The target is YdhL, an Fe-S protein of the DUF1289 family from Pseudomonadaceae. Its site combines loops and a helix near the N terminus with a largely helical surface from later in the chain, where nonpolar patches lie among charged side chains.

Target sequence: MSIRSINTPCIGLCSTVYGDLVCRGCKRFHHEVVGWNAQNILEQQRIRQRLDDLLVQAMQSRFQIFDVSLLQQQLARREMIFHKNRSPYCSAYPLLVKGARFIQRLQAYGLAVVQEHQGKELWVLLTEVDRVFFQSSEIHYQQHCAGLRAVSSDL

Starting 79-residue minibinder: DEDAEDDALLRTSHFMYRILYYFDPDFVAGLDDDDGGGDDDDDDRAALRAAFRQYAQYYRRRYEAVYRRRRARRARRAQ

All structures and outcomes here are computed predictions, with no laboratory measurement behind them. Each design mutates the binder that is the best design so far, and its mutations are carried forward only if it improves on that binder.

## Design 1

Here R11Y+A51E+Y67H is examined. In binder helix 1, R11 lies against target R131 and near target R24. In helix 2, A51 makes no steady contact, while Y67 touches target S15 and Y18 and hydrogen-bonds to target D20 and R24. Predicted binding is diminished. The binder shifts, Y11 still meets target R131, and H67 keeps only target Y18. The lost hydrogen bonds may contribute, but no mutation is tested alone.

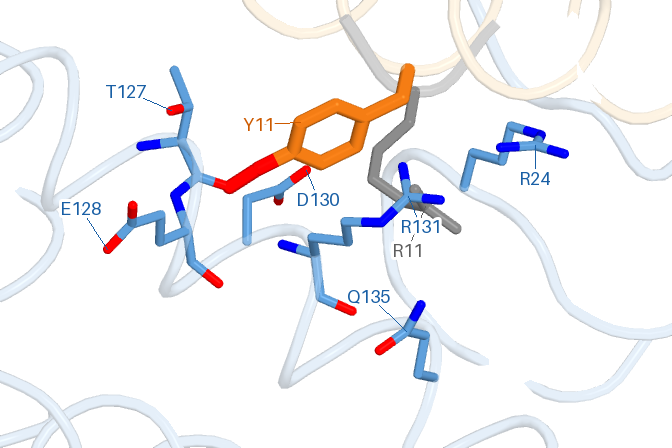
R11Y near target R24 and R131, with the old side chain gray, the new one orange and target residues blue. These views use one predicted model apiece and draw its polar contacts as dashes; only those that persist from model to model count as bonds in the text.

## Design 2

R11Y+F15I+V28A changes binder R11, beside target R24 and R131; F15 in helix 1, against target L126, T127 and D130; and loop residue V28, on target F102. The variant's predicted affinity increases, and it becomes the best design so far. Binder Y11 reaches target F134, I15 keeps target L126 and T127, A28 keeps target F102, and H14 now hydrogen-bonds to target D130. An aromatic ring plausibly suits this arginine-flanked spot better than a positive charge, though all three mutations may contribute.

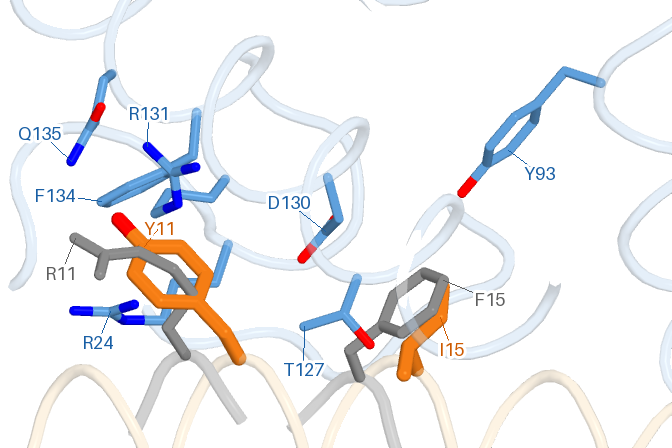
F15I and R11Y near target T127, R131 and F134.

## Design 3

I19Y+L20M+F52I alters binder I19, nestled among target A100, R101 and W123, along with L20 and F52, which respectively graze and rest on target R101. Upon mutation, the complex is predicted to form far less readily. No reliable binding arrangement emerges, so the contacts offer no explanation. Tyrosine may be too large for position 19.

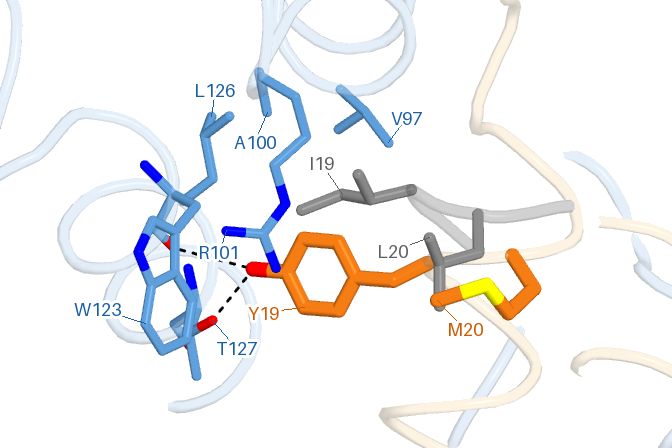
I19Y and L20M with target A100, R101 and W123.

## Design 4

R18Q+F27H+A28G replaces binder R18, on target I11; A28, on target F102; and loop residue F27, enclosed by target R78, L95, K98, G99, F102, I103 and Y109. The combination weakens modelled binding. Binder Q18 hydrogen-bonds to target Y93, but H27 retains only target R78, G28 hardly reaches the target, and D24 loses target K98. Histidine probably fills the largely nonpolar pocket less well than phenylalanine.

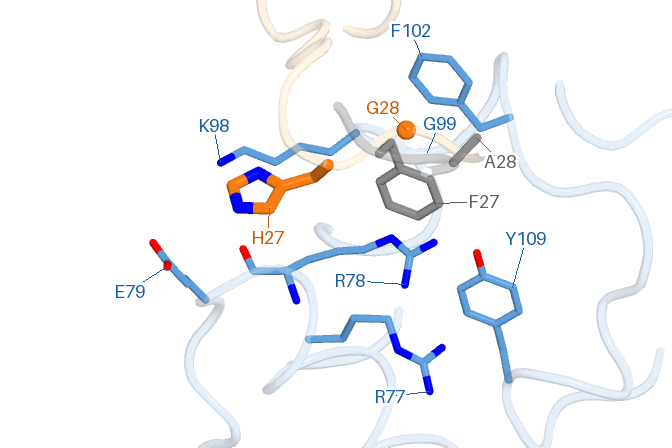
F27H and A28G near target R78, K98 and F102.

## Design 5

Y11N+H14Y+I19Q lies along binder helix 1. Y11 touches target R131 and F134, H14 touches target L13 and G25 and bonds to target D130, and I19 sits by target W123. The variant is predicted to be strongly affinity-lowering. All three new residues form hydrogen bonds: N11 to target R24, Y14 to the target backbone, and Q19 to target R101 and T127. These apparently cannot replace the lost nonpolar packing and the broken salt bridge from binder D7 to target R24.

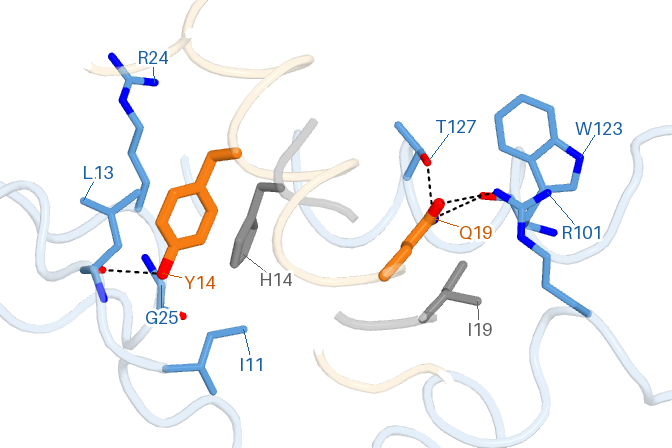
H14Y and I19Q near target L13, G25, R101 and T127.

## Design 6

Here D7S+Y11N+A28V is examined. Binder D7 pairs with target R24, Y11 lies on target R131 and F134, and A28 meets target F102. Computed binding is diminished. Binder S7 and N11 hydrogen-bond to target R24 and V28 keeps target F102, but H14 loses its bond to target D130. Small neutral side chains seem a poor exchange for a salt bridge and an aromatic ring.

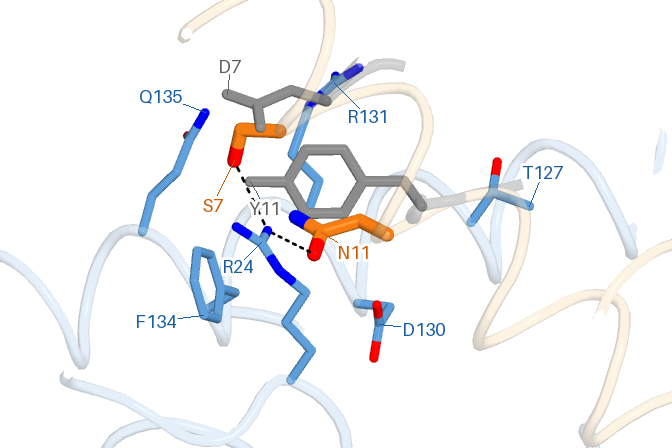
Y11N and D7S near target R24, R131 and F134.

## Design 7

D7R+H14Y+Y67H affects binder D7, paired with target R24; H14, bonded to target D130; and Y67, bonded to target D20 and R24. The variant's predicted affinity decreases sharply. All these polar links disappear, although Y14 bonds to the backbone of target G25. Binder R7 scarcely meets target R24, consistent with repulsion between like charges.

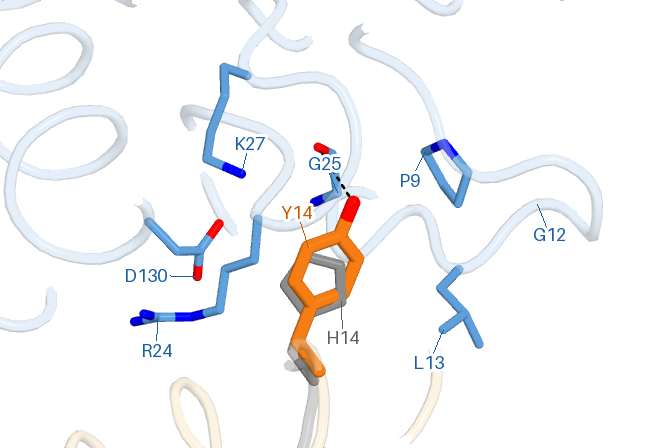
H14Y near target L13, G25 and D130.

## Design 8

Y11M+R18I+L20I changes binder Y11, on target R131 and F134; R18, on target I11; and L20, at the edge of target R101. With these mutations, the complex is expected to form less readily. Binder M11 keeps only target R131, I18 moves to target G12 and V97, and I20 has no steady partner. Losing target F134 may matter, suggesting that hydrophobicity alone is insufficient at position 11.

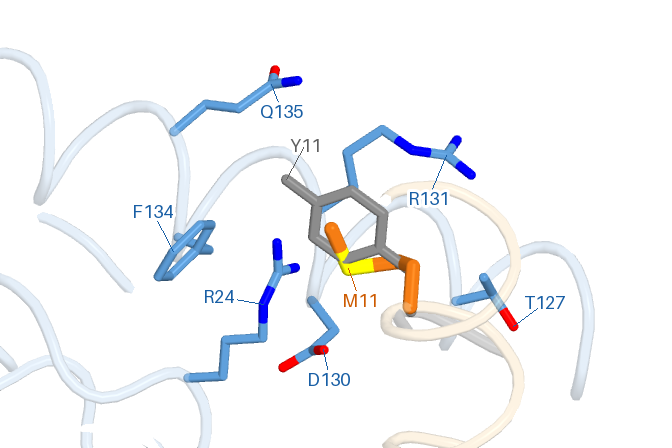
Y11M near target R131 and F134.

## Design 9

Y11D+R18W+F52I again replaces binder Y11, on target R131 and F134, and R18, on target I11, together with F52, on target R101. The set greatly weakens predicted binding. Binder D11 forms salt bridges with target R24 and R131, W18 contacts target I11, Y93 and V97, and I52 leaves the interface. Salt bridges compete with water and may not repay the aromatic packing lost at positions 11 and 52.

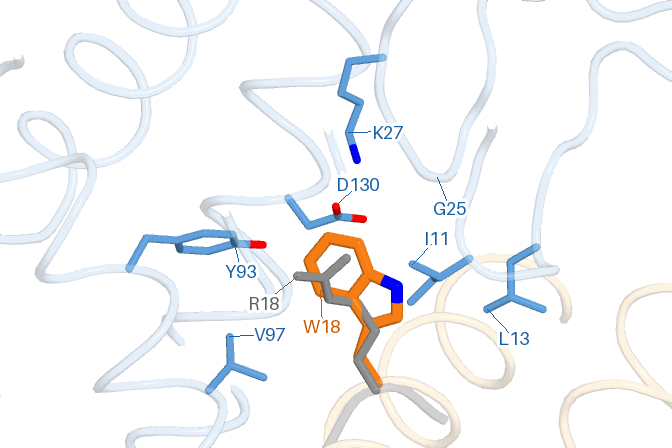
R18W near target I11, Y93 and V97.

## Design 10

A28L+Y63R+E64S alters binder A28, on target F102, and two helix 2 residues. Y63 bonds to the backbone of target L13 and lies against target L13 and R24, while E64 brushes target Y18. The variant is computed to be strongly affinity-lowering. Binder L28 keeps target F102, S64 has no steady contact, and R63 touches target L13 without the hydrogen bond. Added positive charge near target R24 is a possible further cost.

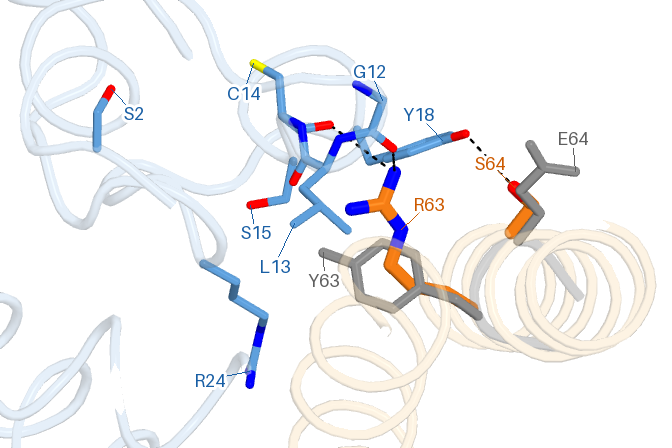
Y63R and E64S near target L13, Y18 and R24.

## Design 11

Here Y17I+D24G+E64D is examined. Binder Y17 rests on target L13, loop residue D24 forms a salt bridge with target K98, and E64 grazes target Y18. Predicted binding is greatly diminished. Binder I17 keeps its partner and D64 bonds to target Y18, but the salt bridge is gone and binder F23 loses target R101 and F102. Glycine may loosen the loop as well as remove its charge pair.

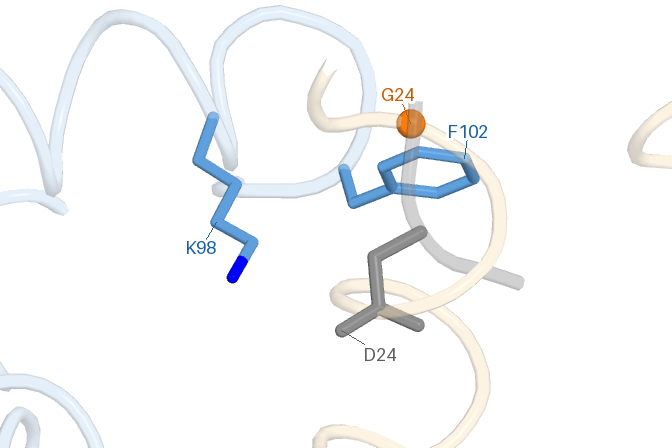
D24G near target K98 and F102.

## Design 12

D7A+F27H+L31F changes binder D7, paired with target R24; F27, in the pocket around target L95 and F102; and loop residue L31, on target R77. The variant's modelled affinity falls steeply. The binder cannot be placed reliably, so its new contacts are unknown. Disturbing a salt bridge and the pocket together is a plausible cause.

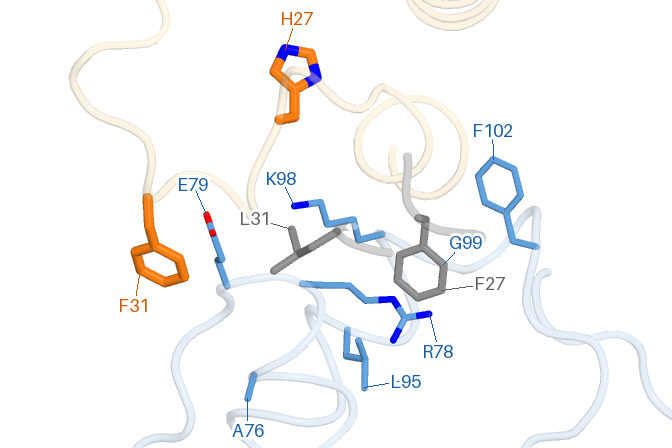
F27H and L31F, laid onto the earlier design's pose, near target R78, L95 and F102.

## Design 13

H14F+D24H+P25E replaces binder H14, bonded to target D130; D24, paired with target K98; and P25, which skims target F102. Upon mutation, the complex is predicted to form far less readily. Binder F14 and H24 still touch their partners but lack the hydrogen bond and salt bridge, and E25 makes no steady contact. Packing alone apparently does not substitute for these polar pairs.

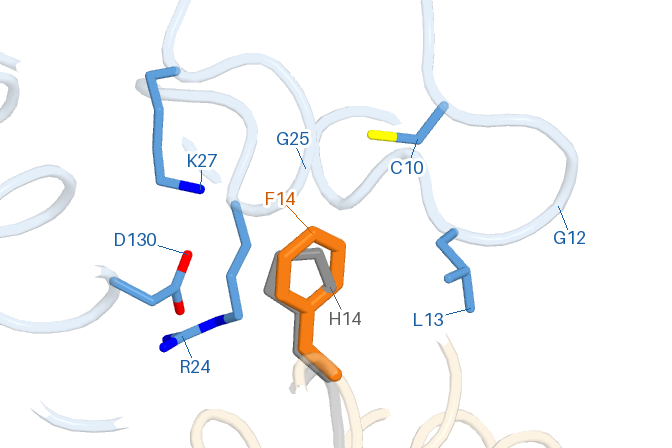
H14F near target L13, G25 and D130.

## Design 14

Y22F+A46D+Y67H alters Y22 in binder helix 1, bonded to the backbone of target I11; A46, which has no steady contact; and Y67, bonded to target D20 and R24. The combination strengthens predicted binding and is carried forward as the best design so far. Binder F22 lies against target I11 and V97, Y17 also reaches target I11, D46 stays off the interface, and H67 keeps only target Y18. Better nonpolar packing is a likely reason. Y67H also occurs in two poorer designs, so its own effect is unresolved.

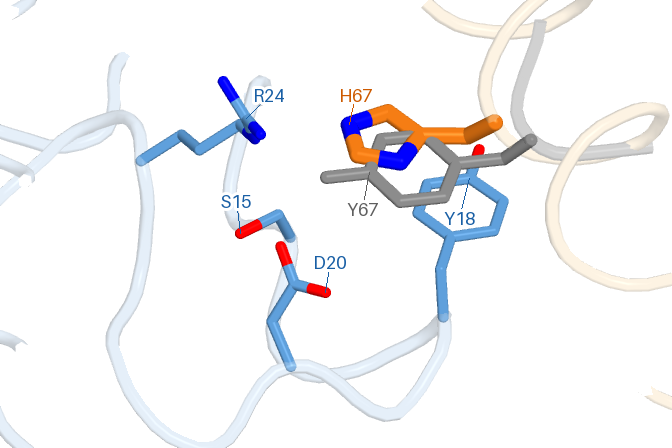
Y67H near target S15, Y18, D20 and R24.

## Design 15

A8E+I19V+Q54R shortens binder I19, which touches target A100, R101 and W123, and adds charges at A8 and Q54, neither in steady contact. The variant is predicted to be affinity-lowering. Binder E8 gains a salt bridge with target R131 and R54 remains unengaged, while V19 loses target W123. Valine may be too short to fill this space.

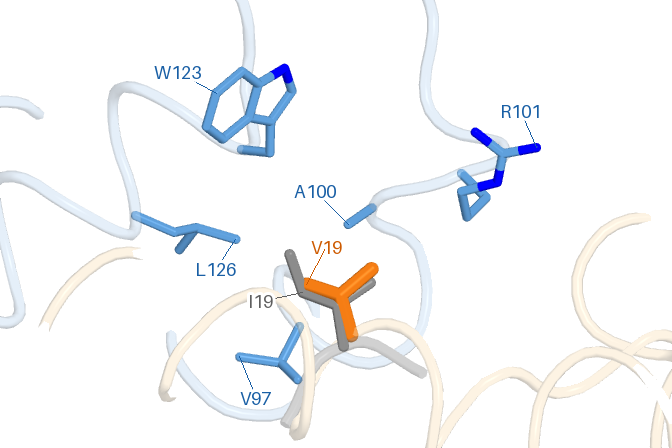
I19V near target A100, R101 and W123.

## Design 16

Here H14Y+L20F+D35A is examined. Binder H14 bonds to target D130, L20 grazes target R101, and loop residue D35 has no steady partner. Modelled binding is diminished. Binder F20 and A35 make only marginal contacts. Y14 trades the bond to target D130 for one to the backbone of target G25, and binder R18 loses target T8 and P9, suggesting that the larger ring disturbs its neighbors.

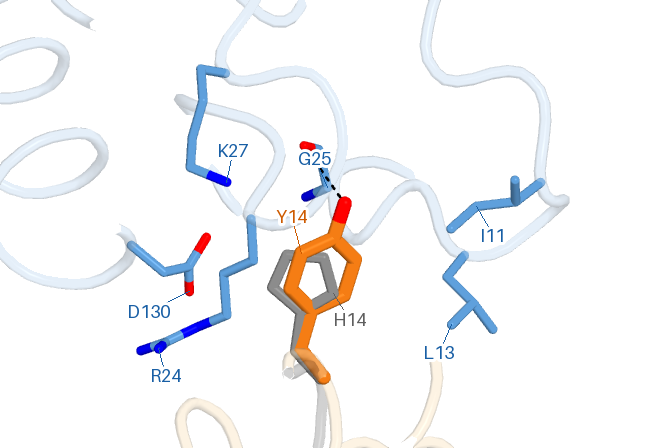
H14Y near target L13, G25 and D130.

## Design 17

F22E+Y63A+R71K changes binder F22, on target I11 and V97, and helix 2 residues Y63 and R71, bonded to the target backbone at L13 and V17 respectively. The variant's expected affinity decreases. Both backbone bonds vanish, and E22 keeps only target V97. A carboxylate probably suits this nonpolar patch poorly, though the lost bonds may matter as much.

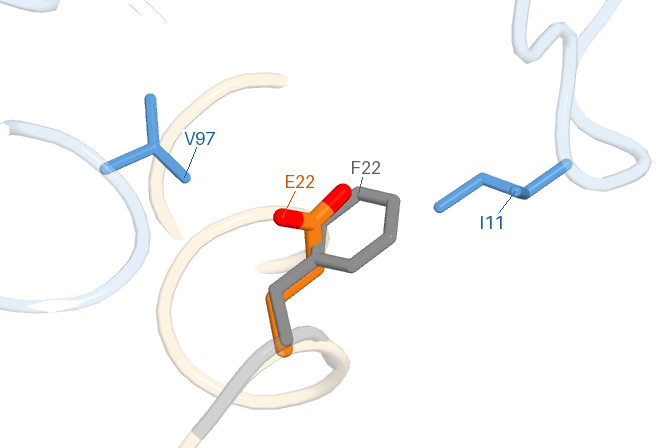
F22E near target I11 and V97.

## Design 18

H14Y+A29Q+R71Q replaces binder H14, bonded to target D130; loop residue A29, without steady contact; and R71, which bonds to the backbone of target V17 and touches target Y18. Upon mutation, the complex is predicted to form less readily. Binder Q29 just reaches target R77, and Q71 keeps only target Y18. As in design 16, the bond to target D130 is lost and binder R18 releases target T8 and P9, pointing to H14Y as a likely shared cause.

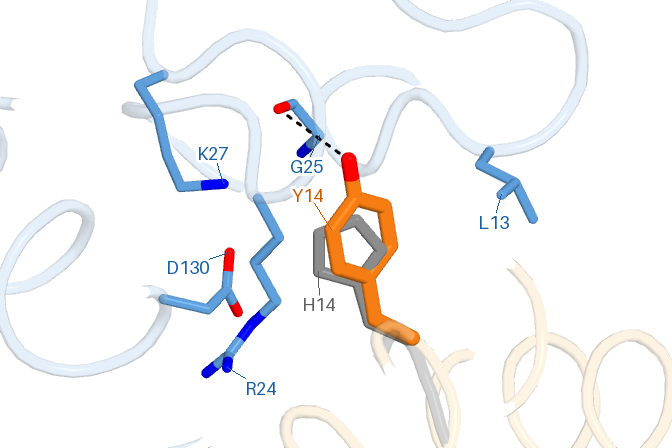
H14Y with target L13, G25 and D130.

## Final design and preferences of the site

Design 14 is the best overall, carrying R11Y+F15I+Y22F+V28A+A46D+Y67H. Its interface is confidently modelled, and it is predicted to bind far better than the starting design.

Final sequence: DEDAEDDALLYTSHIMYRILYFFDPDFAAGLDDDDGGGDDDDDDRDALRAAFRQYAQYYRRRYEAVHRRRRARRARRAQ

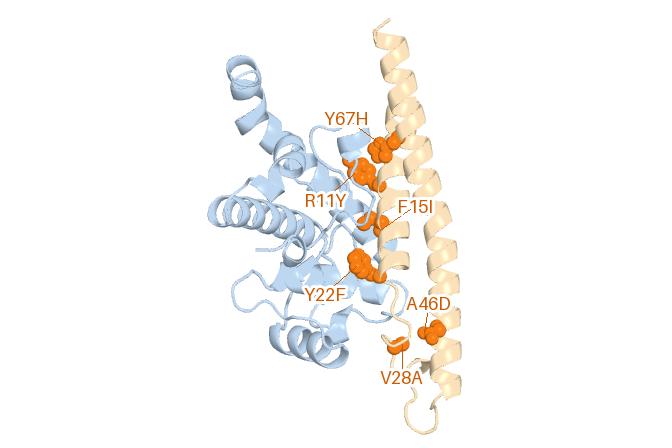
The final complex, with the target pale blue, the binder pale orange and side chains that differ from the start as orange spheres.

Because mutations come in groups, preferences at single positions are inferences. Along binder helix 1, the predictions favor an acid at 7 for target R24, an aromatic ring at 11 for target R131 and F134, and histidine at 14 for target D130. The best design also places isoleucine at 15 against target L126 and T127, arginine at 18 by target T8 and P9, isoleucine at 19 against target W123, and phenylalanine at 22 on target I11 and V97.

In the binder loop, the predictions favor aspartate at 24 for target K98 and phenylalanine at 27 for the pocket around target L95 and F102. In helix 2, they favor keeping F52 on target R101, and Y63 and R71 bonded to the target backbone.

They disfavor larger rings at binder position 14, a change of size or polarity at 19, histidine at 27, an acid at 22, and positive charge at 7, 11 or 63. Designs that trade nonpolar packing at 11 or 19 for new hydrogen bonds or salt bridges are consistently predicted to bind less well.